# Mutating a minibinder against a bacterial nitroreductase domain-containing protein

The target was a nitroreductase domain-containing protein from bacteria, or possibly one domain of it.

Target sequence: MDLVEAIKARKSIRGYHVDPVPQEILREILEVAVRAPSADNSQPWEITVITGKILKDIAEANMEALNSGRPIAPDVTHKPYEGIYRKRQTEVGKKIFELMDIPREDQGKRTAWISRGFRFFDAPAAFILAADESLDPTRAASDIGGIAQTICLVAQKYGLGTCIASQGVLYADIVKQFTKIPKTKKIYWCITIGYPDWDFPANQVKTDREPLQVNTTWLGFNE

Starting binder sequence: MLTLREKGYFAEWLFQMQAPELDPEEEDTRDDYYRDLHEFLARFYTPEEIERMHEEFGLPEPP

A model of the two together, with the target as the first chain:
């Protein structure tokens, strides 16, 4: 697959076939993805790969916690969006809910949709991305974002889809209980992975990008 | 460990994902946003904790 084609084709997949992803394929993806750069080559990412029973058990525990009203307890913070960033979030959210036939007044369907994220979108596998608590969260998150994007791009070589997501790890203690990730590691987010179900309507969402002029300034190109 | 404010930030972000039509900067949905947000938070937090969220990070009262 051409590099530019892979970059343009990559999208967040929120509906997957149940077929398992072979461990050898996941290993090959990671062997390439560790070429991602990091500040000072510090390689702060710690990757836990989950599938099968452990993944199902975490998803079930997440759902029990959510349905019982247990407060979320993530390891890292995230502010709600405001201004233009909220407007962009609103735009993609409306497109997804329209595709999934989730009307504003149907709280049951909205709750069911959010619940899917806590179940890793029913993906057959996931990567849990963590870093040691001693590291500066801003730098660690930047480096983890780099390897996360690299994983997503490489996965397409194997016909796999991915989604970088937070909901599956918002009960960080649940994830650590099942995976044995130490309490001294902060879980930043996860990546769901599997064979895309292209009949799943949310997988058809089109997300626009601002033209370069909005966020790009060119200096030194005129004499 | 995250503070109550930081946990509240994450909870509001999660609420935003299930309420894409509500924008507190839009007059016609502002009251719905804060009403529905408080109902969402009440699923997970006590009234005392929610009152602290008002005091600590200025969460507007529901209409």
């Amino acid at each position: 697959m051409d590099l530019v084609e892979a970059i343009k084709a990559r999208k967040s997949i929120r509906g997957y076939h149940v077929d398992p992803v072979p461990q050898e394929i996941l290993r090959e993806i990671l062997e390439v993805a560790v070429r991602a750069p990091s500040a000072d080559n510090s390689q702060p990412w710690e990757i836990t790969v989950i599938t099968g029973k452990i993944l199902k058990d975490i998803a079930e525990a997440n759902m029990e916690a959510l349905n019982s009203g247990r407060p979320i307890a993530p390891d890292v913070t995230h502010k709600p969006y405001e201004g233009i960033y909220r407007k962009r979030q609103t735009e993609v959210g409306k497109k997804i809910f329209e595709l999934m036939d989730i009307p504003r007044e149907d709280q049951g369907k909205r709750t069911a949709w959010i619940s899917r994220g806590f179940r890793f979108f029913d993906a057959p596998a996931a990567f849990i991305l963590a870093a040691d608590e001693s590291l500066d969260p801003t730098r660690a998150a930047s480096d983890i974002g780099g390897i996360a994007q690299t994983i997503c791009l490489v996965a397409q070589k194997y016909g796999l889809g991915t989604c970088i997501a937070s909901q599956g790890v918002l009960y960080a203690d649940i994830v650590k209980q099942f995976t044995k990730i130490p309490k001294t590691k902060k879980i930043y987010w996860c990546i769901t992975i599997g064979y895309p179900d292209w009949d799943f309507p949310a997988n058809q969402v089109k997300t626009d990008r601002e033209p370069l002029q909005v966020n790009t300034t060119w200096l030194g190109f005129n004499e | 460990m995250l503070t109550l404010r930081e946990k509240g930030y994450f909870a509001e972000w999660l609420f935003q994902m299930q309420a894409p039509e509500l924008d507190p900067e839009e007059e016609d949905t502002r009251d719905d946003y804060y009403r529905d947000l408080h109902e969402f938070l009440a699923r997970f937090y006590t009234p005392e904790e929610i009152e602290r969220m008002h005091e600590e990070f200025g969460l507007p009262e529901p209409p």

All structures and effects on binding described here were computed, and none was measured.

1. The first trial made F10->D in the binder's first helix, where the phenylalanine lay against target I72, P74, V76, T77, H78 and L170. The mutation was predicted to be helpful, and this design replaced the starting one as the reference. The aspartate still touched I72, P74 and T77, and it made hydrogen bonds to H78, including to its backbone. Nearby, binder W13 shifted from target Y81 to K79. Pairing with the polar groups of this target loop was probably worth more than covering it with a ring.

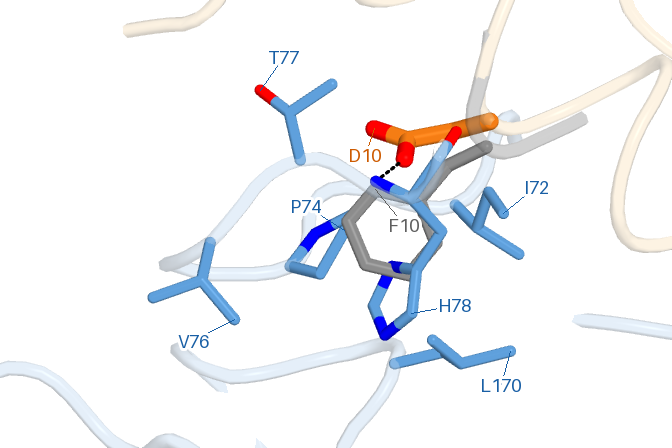
F10->D, with the old side chain in gray, the new one in orange, and target I72, P74, V76, T77, H78 and L170 in blue. Each close-up shows one of several predicted models, with close polar atoms joined by dashes; a bond that most other predictions lack is treated as absent in the text.

2. E21->Y and E25->L were made together in the loop after the binder's first helix. E21 had rested on target K94 and R104 and formed a salt bridge with R110, while E25 had hydrogen-bonded to the backbone of target G83. The pair was predicted to be harmless, and the reference stayed as it was. The tyrosine gave up the salt bridge but added contact with target F97 and P103 and a hydrogen bond to the I102 backbone. The leucine only grazed G83. Gains and losses may have cancelled.

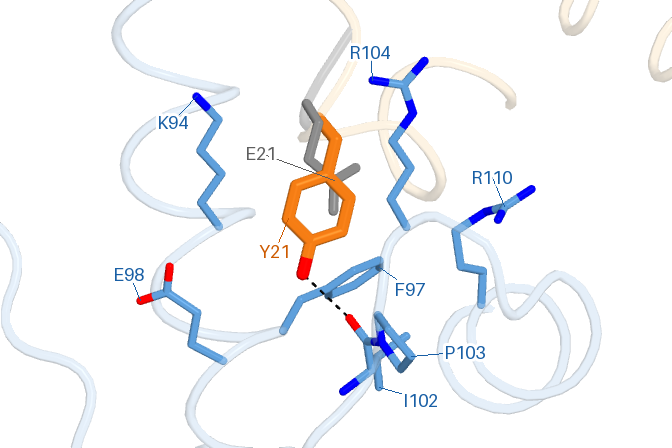
E21->Y among target K94, F97, I102, P103, R104 and R110.

3. D32->N removed a charge from the binder's second helix, where the aspartate had formed a salt bridge with target R104. In the prediction this was harmless but no improvement, so it was not kept. The asparagine hardly reached R104, which suggested that this salt bridge contributed little, as is common where water competes for charged groups.

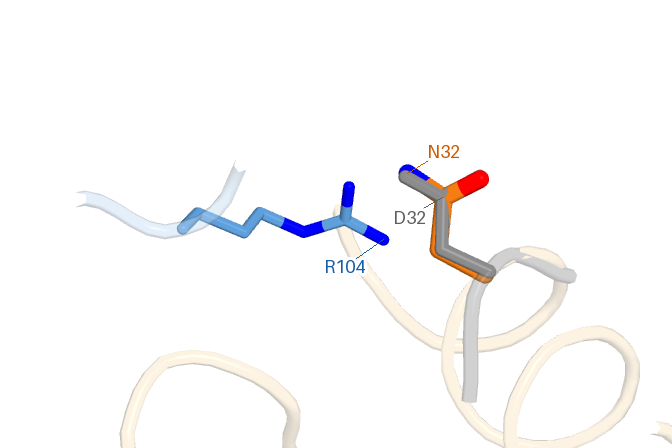
D32->N beside target R104.

4. A19->Q lengthened a binder loop residue whose backbone was hydrogen-bonded to target R86. Predicted binding was essentially unchanged, and the reference kept its alanine. The glutamine preserved that bond and added one to target R110. Elsewhere, binder D10 lost its backbone-to-backbone bond with target H78, and binder W13 left target S166, which may have offset the gain.

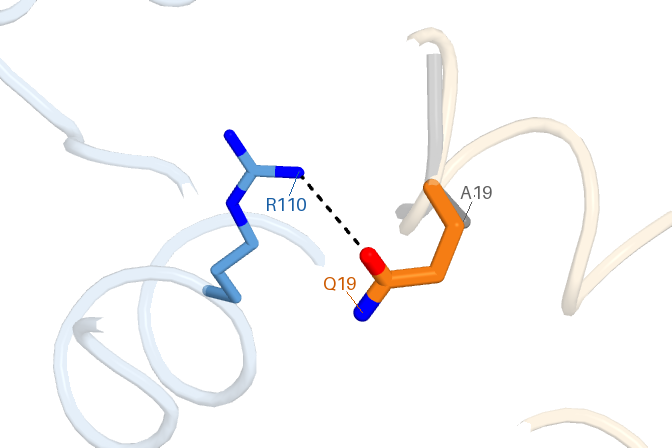
A19->Q beside target R110.

5. At the end of the binder's first helix, Q18->Y replaced a glutamine that touched target I114 and bonded through its backbone to target R110. This was predicted to be helpful and was carried into the reference. The tyrosine kept both interactions and also lay against R110, while binder R43 gained a hydrogen bond to target T111. An aromatic ring can cover the flat head or aliphatic stem of an arginine, and that added packing was a plausible source of the improvement.

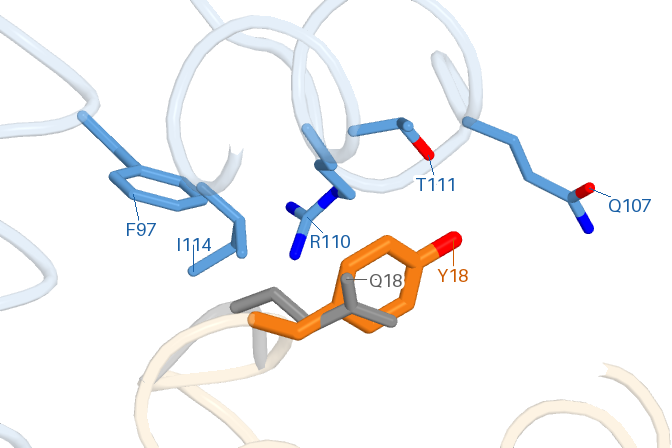
Q18->Y with target F97, Q107, R110, T111 and I114.

6. E12->V put a small branched side chain in the binder's first helix, where the glutamate had leaned on target P80. The mutation came out as harmless in the prediction, and the reference was unchanged. Valine touched P80 as well, so this contact seemed not to need the charge.

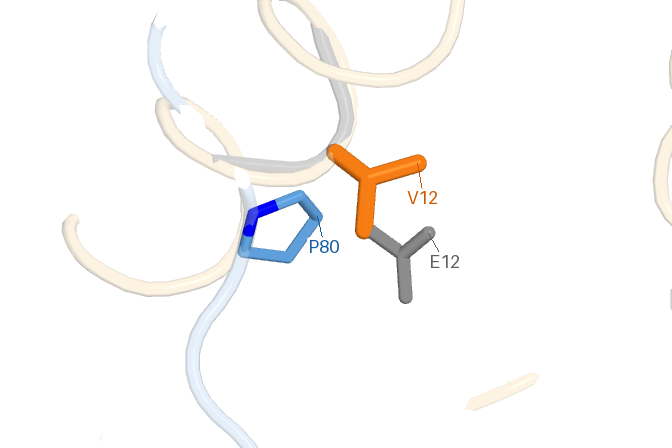
E12->V next to target P80.

7. This trial combined Y9->D and Y45->F. Binder Y9 had stretched from the first helix across target T77, K79 and P80, and binder Y45, just past the second helix, had touched target P71. Together the mutations were predicted to be helpful, and both entered the reference. D9 retained only the P80 contact, and F45 stayed on P71. The contacts did not explain the gain. An acid near target K79 or a less polar ring on P71 might have contributed, but neither mutation was tried alone.

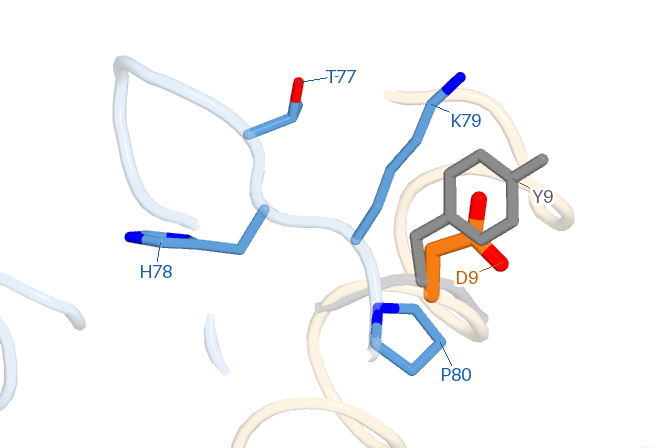
Y9->D alongside target T77, H78, K79 and P80.

8. E26->D shortened an acid in the binder's loop that had been salt-bridged to target K87. The computed effect was neutral, and the reference retained E26. The aspartate made no lasting contact with the target, so this bridge appeared dispensable.

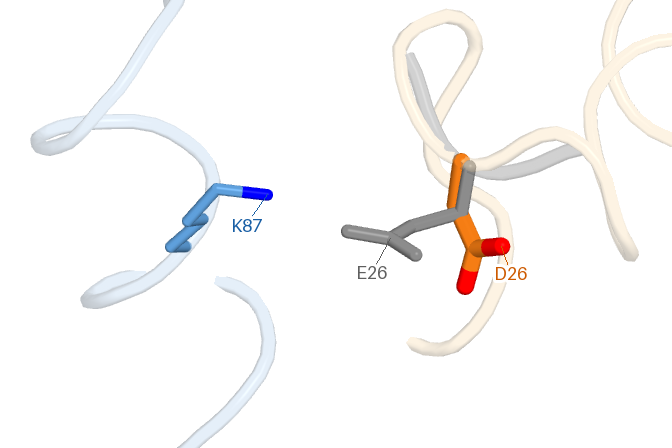
E26->D near target K87.

9. D10->P replaced the binder aspartate that sat against target I72, P74 and T77 and hydrogen-bonded to H78. It was predicted to be harmful and was dropped. Proline still touched I72 and P74 but lost T77 and the bonds to H78, and binder E6 also came away from T77. Proline has neither a backbone NH nor a polar side chain, and it can distort a helix. Since aspartate had also outperformed phenylalanine here, hydrogen bonding to H78 was the likeliest advantage.

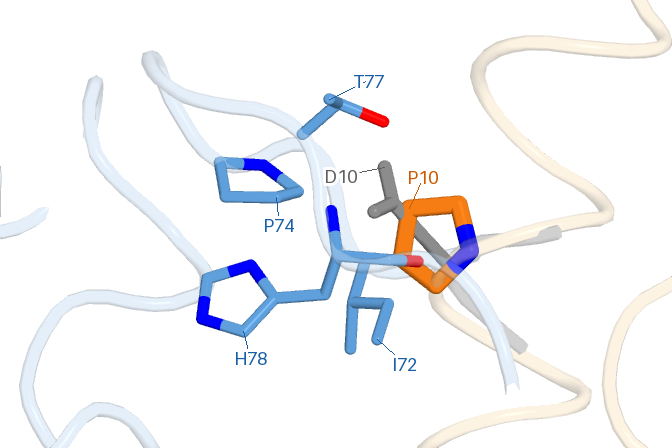
D10->P with target I72, P74, T77 and H78.

10. E21->W placed a large ring where the binder's glutamate had met target K94 and R104 and paired with R110. The change was predicted to be harmless, with no gain, and was not adopted. Tryptophan spread over target K94, F97, P103, R104 and R110. As with tyrosine, broader packing seemed at most to make up for the lost salt bridge.

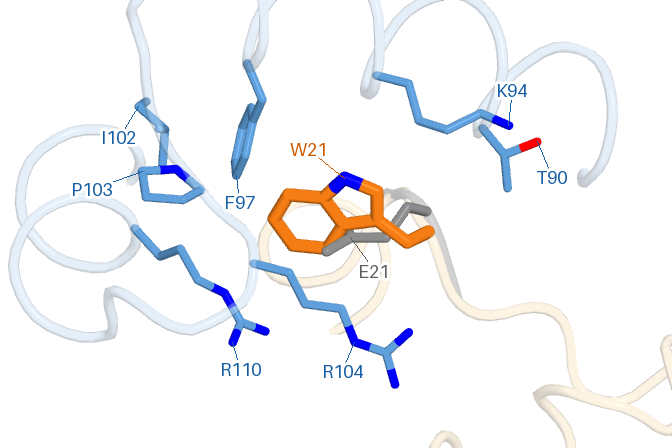
E21->W among target K94, F97, P103, R104 and R110.

11. F44->K changed the end of the binder's second helix, where the phenylalanine had nestled against target L66, G69 and P71. The prediction marked it as harmful, so F44 stayed. The lysine lost L66 and merely brushed target G69, R70 and P71. A flexible, charged side chain was probably a poor substitute for a ring on this largely nonpolar patch, particularly next to an arginine.

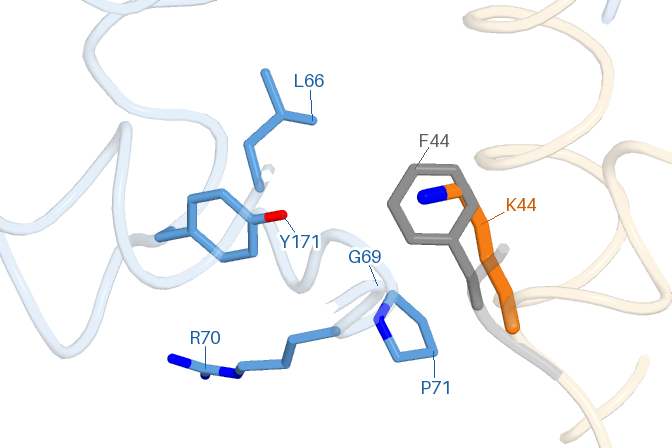
F44->K facing target L66, G69, R70, P71 and Y171.

12. E12->L and D36->E were tried together. Binder E12 had touched target P80, and binder D36, in the second helix, had formed a salt bridge with target R104. The combination was predicted to be harmful, and neither mutation was kept. L12 remained on P80, but E36 switched to target R110. Binder E21 lost its own bridge to R110, and binder D23 and E25 lost their links to target K87 and G83, respectively. The longer acid may have unsettled the loop by competing for R110. Valine's tolerance at position 12 fitted that reading, although it did not rule out an effect of leucine.

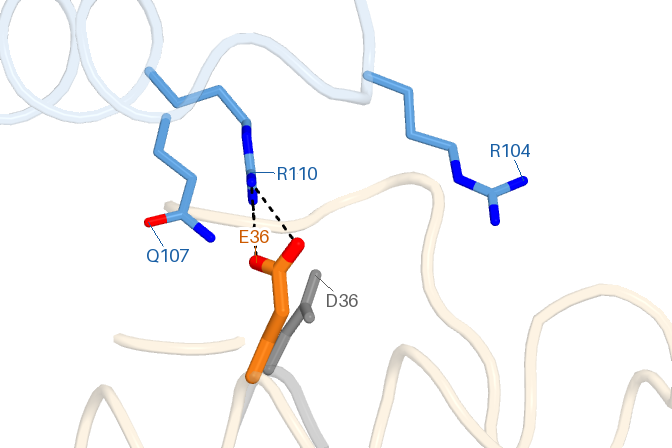
D36->E near target R104, Q107 and R110.

13. E21->M offered a flexible, uncharged side chain in place of the binder glutamate that contacted target K94, R104 and R110. It was predicted to be harmless, leaving the reference in place. Methionine lay against target K94, F97 and R104, while binder D36 picked up a salt bridge to R110. With the tyrosine and tryptophan results, this suggested that position 21 accepted varied long or bulky side chains.

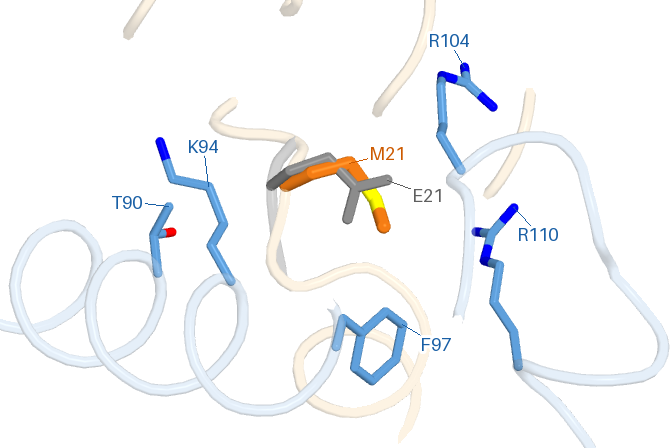
E21->M with target T90, K94, F97, R104 and R110.

14. Q16->R altered a residue in the binder's first helix that had touched target P80 and R86, hydrogen-bonded to the Y81 backbone, and bonded through its own backbone to R86. This mutation was predicted to be harmful and was discarded. Arginine kept the packing and the Y81 bond but brought a positive charge close to R86, and the backbone bonds to R86 from binder positions 16 and 19 disappeared. Repulsion probably disturbed the target arginine's hold on the end of the helix.

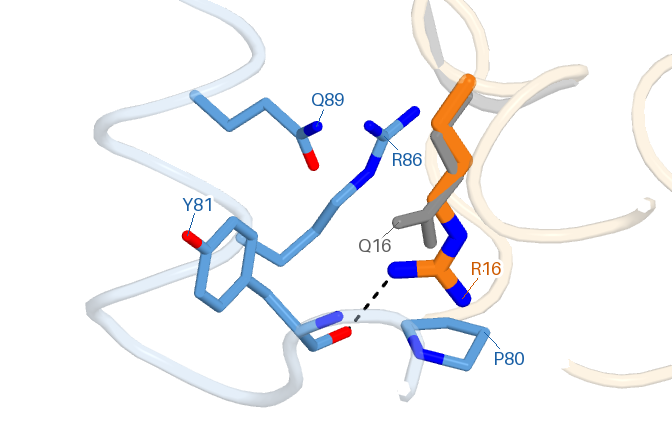
Q16->R beside target P80, Y81, R86 and Q89.

15. L14->A trimmed a leucine in the binder's first helix that had packed against target I72 and F118. It was predicted to be very harmful, and the reference kept L14. Alanine no longer reached F118 and scarcely met I72. The likely cause was a gap in the hydrophobic part of the interface.

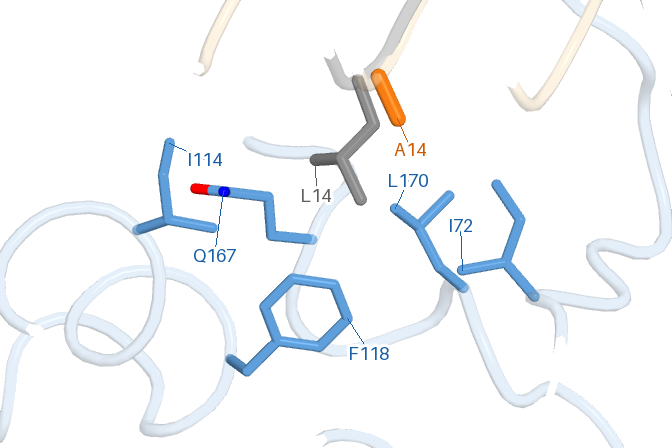
L14->A among target I72, I114, F118, Q167 and L170.

The best design overall was the reference from trial 7, carrying Y9->D, F10->D, Q18->Y and Y45->F. It was predicted to bind far better than the starting design, and its interface was modelled with confidence.

Final binder sequence: MLTLREKGDDAEWLFQMYAPELDPEEEDTRDDYYRDLHEFLARFFTPEEIERMHEEFGLPEPP

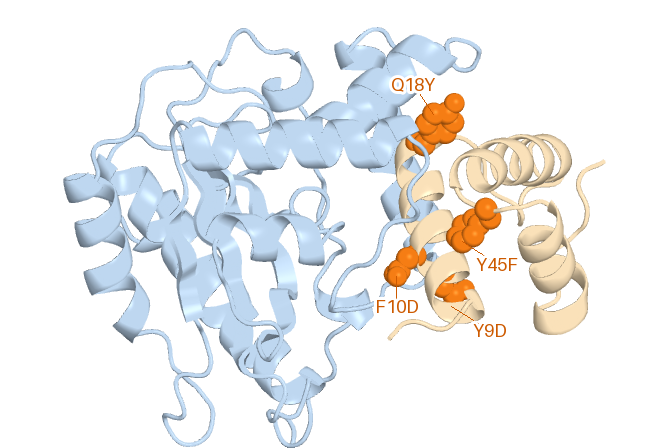
The whole final complex, with the target in pale blue, the binder in pale orange, and side chains that differ from the start as orange spheres.

Taken together, the predictions favored a binder with substantial hydrophobic side chains at two places: L14 against target I72 and F118, and F44 against target L66 and P71. They also favored an aspartate at binder position 10 to hydrogen-bond with target H78, a neutral glutamine at 16 beside target Y81 and R86, and a tyrosine at 18 on target R110 and I114. Binder D9 and F45 were supported only as a pair. Binder position 21 was permissive, and the salt bridges from E26 and D32 could each be given up. The changes to avoid were shrinking L14 above all, placing a positive charge at 16 or 44, putting proline at 10, and combining leucine at 12 with glutamate at 36.